How do you grip a tryptophan that sits among lysines? Its ring invites a greasy partner, while its neighbours are flexible, positively charged and comfortable in water. That is the problem posed by this site on the UPF0102 protein ACD_49C00034G0005, from an uncultured bacterium. Every structure and outcome we will discuss comes from computation, not experiment.

Here is the target: MLSNKNDPSCHFERSEKSISNKKTWDRWELIAIYFLQKKWYKIIDSNYKISGGEVDIIANFNWKTIFIEVKYRKNLSHGIPEESLSKTKKKNILKVIKYYILKNKIKEEDIRFEFIAITEVNEKAKINHFKDVEL

And here is our starting antibody Fv: VH: QVQLVQSGAEVKKPGASVKVSCKASGYDMSDDLISWVRQAPGQGLEWMGWINPDDGETNYAQKLQGRVTMTTDTSTSTAYMELRSLRSDDTAVYYCARLSVRKYTAITLWGRGTLVTVSS VL: DIQMTQSPSSVSASVGDRVTITCRASQGIDDYLAWYQQKPGKAPKLLIYAADNLLSGVPSRFSGSGSGTDFTLTISSLQPEDFATYYCQQSYTDSITFGGGTKVEIK

Predicted starting complex, target first:
Amino acid sequence: MLSNKNDPSCHFERSEKSISNKKTWDRWELIAIYFLQKKWYKIIDSNYKISGGEVDIIANFNWKTIFIEVKYRKNLSHGIPEESLSKTKKKNILKVIKYYILKNKIKEEDIRFEFIAITEVNEKAKINHFKDVEL
Amino acid sequence: QVQLVQSGAEVKKPGASVKVSCKASGYDMSDDLISWVRQAPGQGLEWMGWINPDDGETNYAQKLQGRVTMTTDTSTSTAYMELRSLRSDDTAVYYCARLSVRKYTAITLWGRGTLVTVSS
Amino acid sequence: DIQMTQSPSSVSASVGDRVTITCRASQGIDDYLAWYQQKPGKAPKLLIYAADNLLSGVPSRFSGSGSGTDFTLTISSLQPEDFATYYCQQSYTDSITFGGGTKVEIK
């Protein structure tokens, strides 16, 4: 069976104390990471947290810094980003992005936000990738 | 028992086409990309292109653009490479290969190779 | 496309010798560099990925180093089964390229 959490191809560090933090939804984050890697995204970080916010994945693609939120749903009935992200969640993501780009001296024009929805259809993961998401 | 099983050797005339098959067994073909690499006699390795079995996205070596088509059939776990308008300098061993995203897109698994000979 | 320049093109060596093979990329590829070994009549086999990660089952006498543009494969004490051709490969871009190969021969 899959042991995705032990994949040495990941370019990011996890806390040594985070074994208990590897919940079922961590598998969906790894599935999203592999999907992005097959699309030639270079993963910078995952589960990036600051006080007041978190972003699931940070990656590089085509000289842009890409911030990616991943959501698992049992079905796809309402999987589009506008319905999946609350106003509060959007504000918290924007806070993380602003902190990150200031800290790393990244221009606002060189960033993008993306959304990945993962659903299970007939016991298989279906991935919908939304590249042009406004916050 | 993880392997890539390729179709047998082919002899072709210039101007013809060849289609080489590659069956993935022992793993889910959609886990990774499938690449094709060829090697002319006494020469080095030449990348031809890759295909993403998820959506059929391809990228081909510039030298081969317009002459090569790569496809997959996920129901049979089989990848195909077709090379058209064959020339004598297309004589080579053709490998299918698993590009493993978990290994920095290195090739972790090679087929045994399929010799394609193009002669007048 | 990224050009991969591999040197030397061949080396004659004896069992027990230290062998060093270099690979240079025409632009930075971070650590997206793999090394393969190929014996006559056989498909290549992966030795090292991500510049310095030895694949399970590969003897510890093989090691890789480098990042950016300059990379090295080292065989610390050459064994009879190591006489082969070695290739580097970059996968930093979606247009993969190989080095020209280095043939390691018995002196």

Numbering runs sequentially along each chain. On the target, Y34, Q37, K38 and K39 are helical, W40 lies in a loop, and K42 is on a strand. A script picks the swaps, and each trial builds on the incumbent, the best design so far.

We begin with heavy-chain D31I + light-chain D94S, and predicted affinity holds about steady. Heavy-chain position 31, in CDR-H1, only grazes the target's K38 with either side chain. In CDR-L3, serine rests against the target's W40 as aspartate did. Neither charge seems essential, and we keep the starting design.

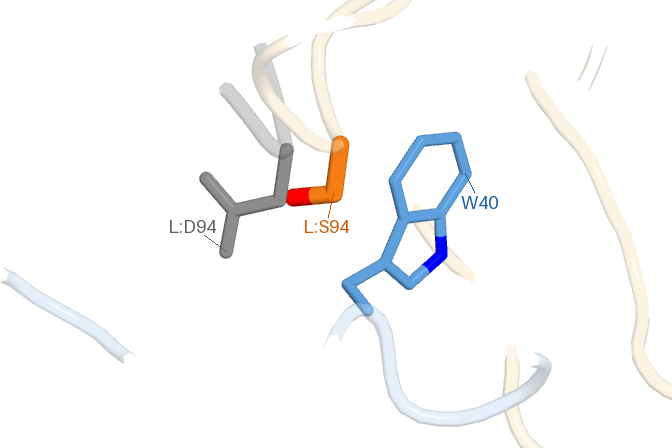
Light-chain D94S beside W40, with the old side chain gray, the new one orange and the target blue. In every panel, a dashed line is a polar contact in that particular model; the text counts only contacts that most of the models share.

Heavy-chain T105M + light-chain Y92W may render the binder more potent. In CDR-H3, threonine touched the target's W40, and the longer methionine reaches both W40 and K38. In CDR-L3, tryptophan preserves tyrosine's packing and backbone hydrogen bond with the target's K42. The pose shifts, heavy-chain D31 and D32 gain hydrogen bonds to the target's Y34, and heavy-chain L99 meets W40. Extra nonpolar surface plausibly helps, though we cannot divide the credit. This becomes the incumbent.

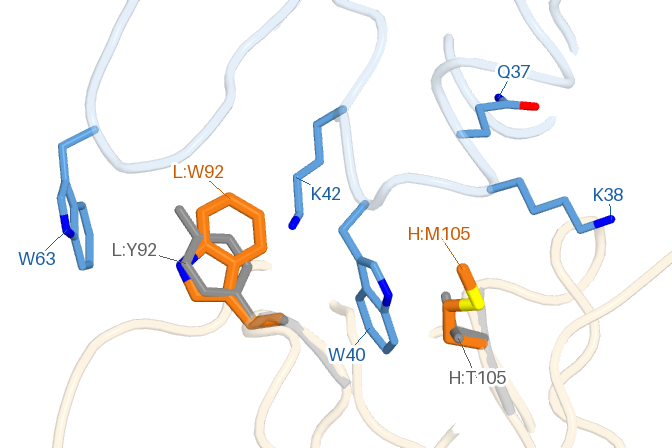
Heavy-chain T105M + light-chain Y92W near the target's K38, W40 and K42.

If we introduce heavy-chain D32T + light-chain D52E, the target is expected to find a far looser partner. The heavy-chain aspartate was hydrogen-bonded to the target's Y34, while the light-chain one, in CDR-L2, merely brushed its R14. The variant has no reliable pose, so we cannot say which swap hurts.

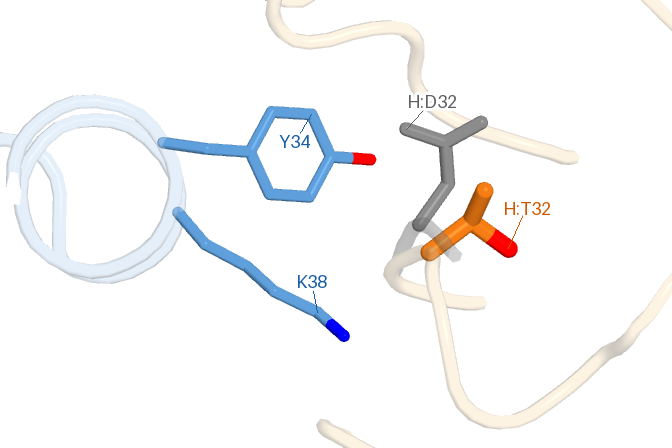
Heavy-chain D32T, placed on the incumbent's pose, near the target's Y34 and K38.

With light-chain Y32P, predicted affinity falls. This CDR-L1 tyrosine lay against the target's K42, which proline hardly reaches. The shifted binder picks up contacts with the target's W63 but loses the bond from heavy-chain D32 to Y34. An aromatic face probably makes a better bed for lysine's hydrocarbon stem.

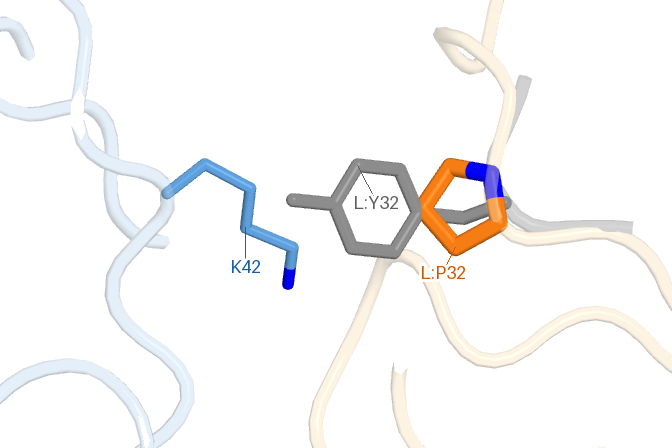
Light-chain Y32P beside the target's K42.

Heavy-chain L33F + light-chain Y32D may leave the binder less potent. In CDR-H1, phenylalanine contacts the target's K38 and W40 as leucine did, and the new aspartate adds a salt bridge to K42. But the pose moves, and heavy-chain D55 and E57 lose their bridges to the target's K39. Those losses may outweigh the gain.

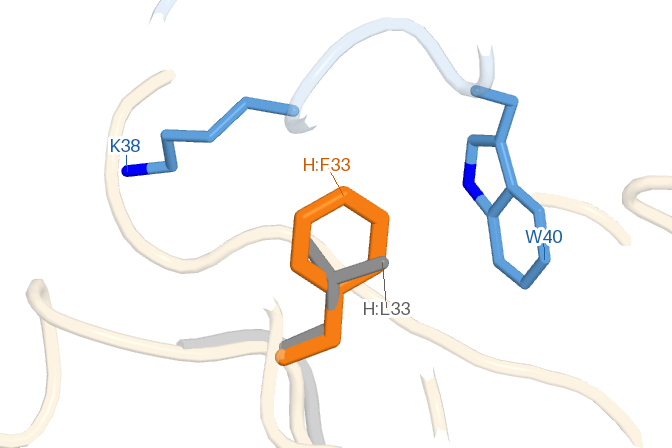
Heavy-chain L33F against the target's K38 and W40.

Put in heavy-chain D54G + light-chain D94Y, and the modelled partnership loosens. Glycine gives up a salt bridge from CDR-H2 to the target's K38, while tyrosine maintains contact with W40. Several heavy-chain contacts with the target's Y34 also go. The missing bridge is a natural suspect, but two things have changed.

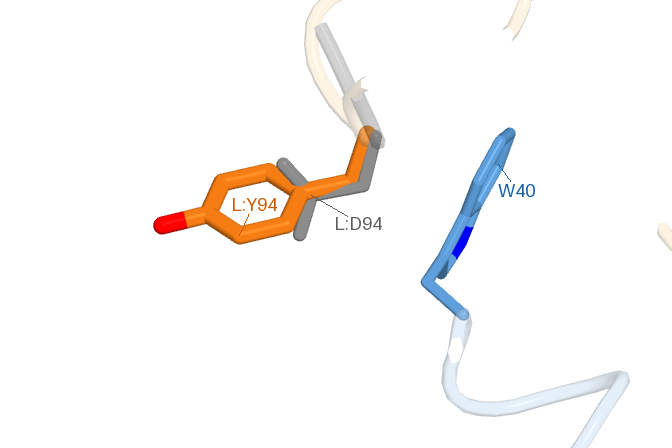
Light-chain D94Y beside the target's W40.

With heavy-chain L99D + light-chain Y32S, predicted affinity drops steeply. The CDR-H3 leucine lay against the target's W40 and the tyrosine against K42, and now no credible pose emerges. Placing a charge by the indole and removing an aromatic face could each be costly.

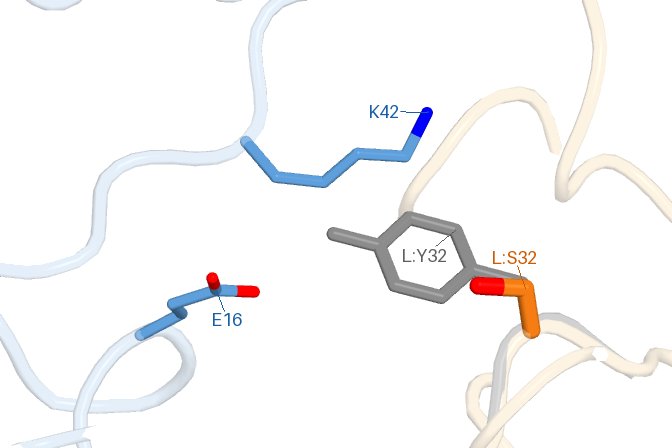
Light-chain Y32S, placed on the incumbent's pose, near the target's E16 and K42.

Light-chain D31Y may leave the binder about equally potent. Neither side chain at this CDR-L1 position holds a lasting contact with the target. The bond from heavy-chain D32 to the target's Y34 disappears at little apparent cost. The incumbent stays.

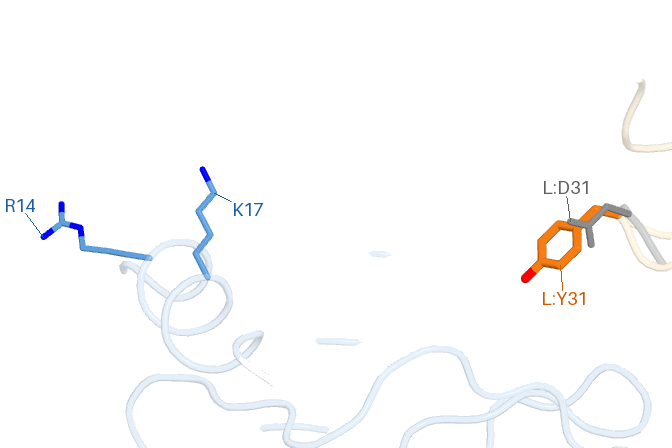
Light-chain D31Y with the target's R14 and K17.

If heavy-chain D54N goes in, the target should find a much looser partner, according to the prediction. Asparagine has nearly aspartate's shape but cannot form its salt bridge to the target's K38, and no trustworthy pose remains. Together with the glycine variant, this suggests that the charge matters, though the contacts do not explain why this trial fares worse.

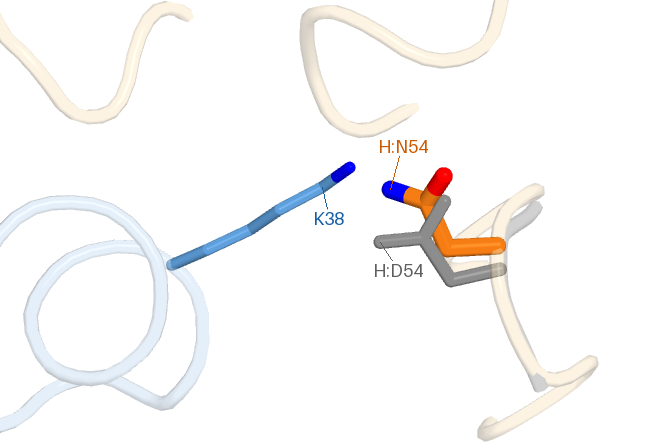
Heavy-chain D54N, placed on the incumbent's pose, beside the target's K38.

With light-chain I96Y, computed affinity falls sharply. This CDR-L3 isoleucine sat against the target's W40, and the variant finds no convincing pose. Perhaps the space is too snug for a long, rigid ring with a polar tip.

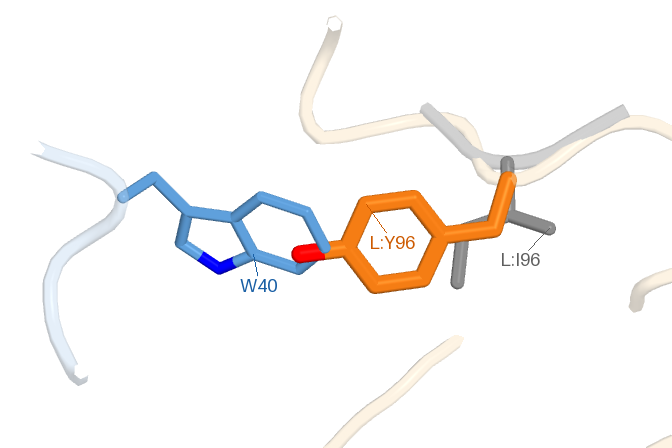
Light-chain I96Y, placed on the incumbent's pose, beside the target's W40.

Heavy-chain L33E may make the binder less potent. Leucine nestled against the target's K38 and W40, whereas glutamate offers a hydrogen bond to W40 and no bridge to the lysine. Nonpolar packing seems more valuable here than another acid.

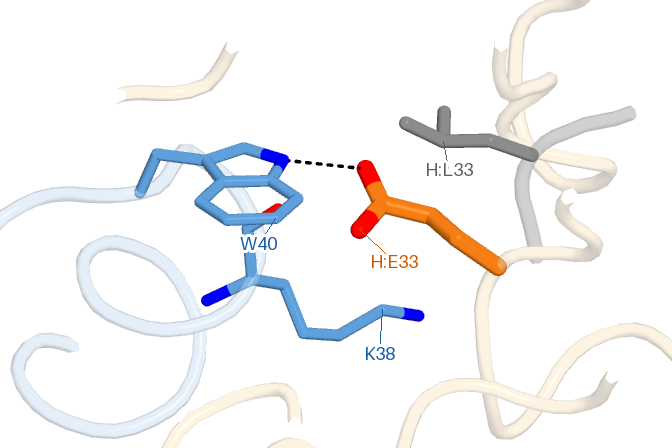
Heavy-chain L33E near the target's K38 and W40.

Introduce heavy-chain D32N + Y104Q, and the predicted partnership becomes far looser. The aspartate bonded to the target's Y34, and the CDR-H3 tyrosine only skimmed R14. Those modest contacts hardly explain why no dependable pose survives. Both trials replacing heavy-chain D32 fare badly, but neither isolates it.

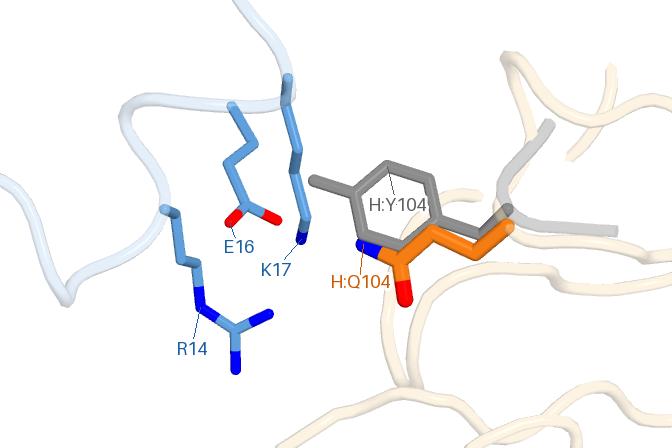
Heavy-chain Y104Q, placed on the incumbent's pose, near the target's R14, E16 and K17.

With heavy-chain D55L, predicted affinity declines. This CDR-H2 aspartate formed a salt bridge with the target's K39, which leucine scarcely touches. Heavy-chain D32 and L99 also lose their hold on Y34 and W40. This spot apparently prefers a countercharge to grease.

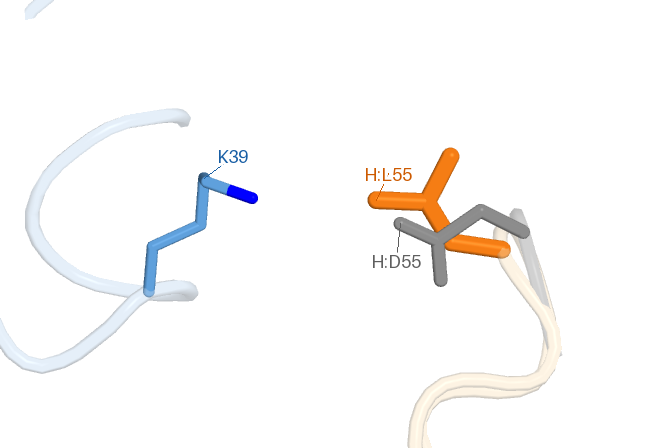
Heavy-chain D55L beside the target's K39.

Heavy-chain N52D may render the binder more potent. The CDR-H2 asparagine only grazed the target's K38 and K39, and aspartate forms salt bridges with both. As the pose adjusts, heavy-chain D31 and D32 let go of Y34, and L99 leaves W40. A well-placed charge seems to more than repay those losses, and this becomes the incumbent.

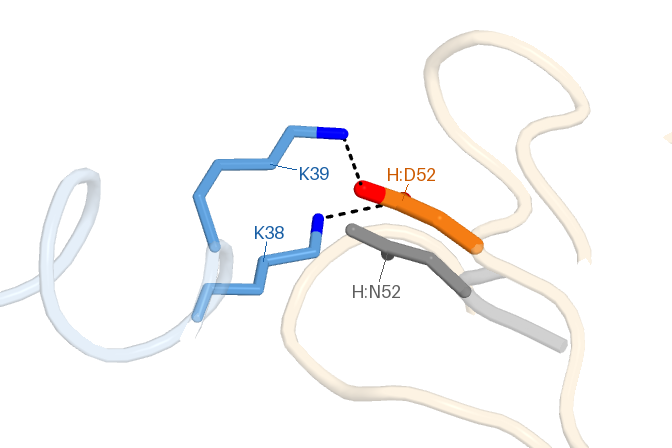
Heavy-chain N52D with the target's K38 and K39.

Our best design therefore carries heavy-chain N52D + T105M and light-chain Y92W. It is predicted to bind far better than the start, with moderate confidence in the modelled interface.

Here is its sequence: VH: QVQLVQSGAEVKKPGASVKVSCKASGYDMSDDLISWVRQAPGQGLEWMGWIDPDDGETNYAQKLQGRVTMTTDTSTSTAYMELRSLRSDDTAVYYCARLSVRKYMAITLWGRGTLVTVSS VL: DIQMTQSPSSVSASVGDRVTITCRASQGIDDYLAWYQQKPGKAPKLLIYAADNLLSGVPSRFSGSGSGTDFTLTISSLQPEDFATYYCQQSWTDSITFGGGTKVEIK

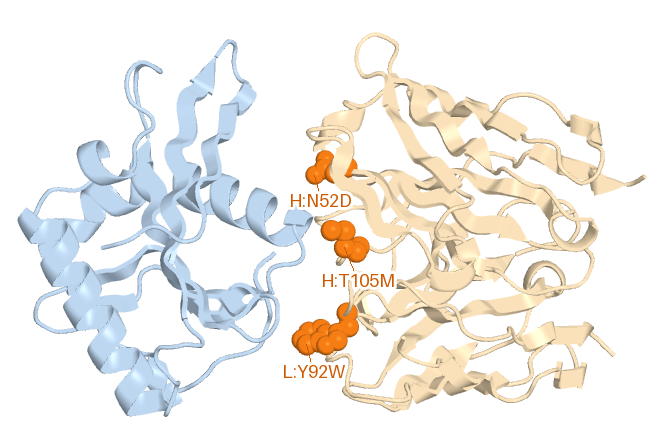
The final complex, with the target pale blue, the binder pale orange and the changed side chains as orange spheres.

So what does this target want? The predictions favor acids facing its K38 and K39, at heavy-chain 52, 54 and 55, supported by E57. Around its W40 they favor nonpolar packing from heavy-chain L33, W50 and M105 and light-chain I96. Along its K42 they favor aromatic faces at light-chain 32 and 92, bearing in mind that W92 and M105 were introduced only as a pair.

They argue against neutralizing the CDR-H2 acids, charging heavy-chain 33, putting tyrosine at light-chain 96 or shrinking light-chain Y32. They also counsel caution at heavy-chain D32, even though its hydrogen bond appears dispensable. The design they prefer pairs charges with the helical lysines and keeps a close, greasy fit around the tryptophan.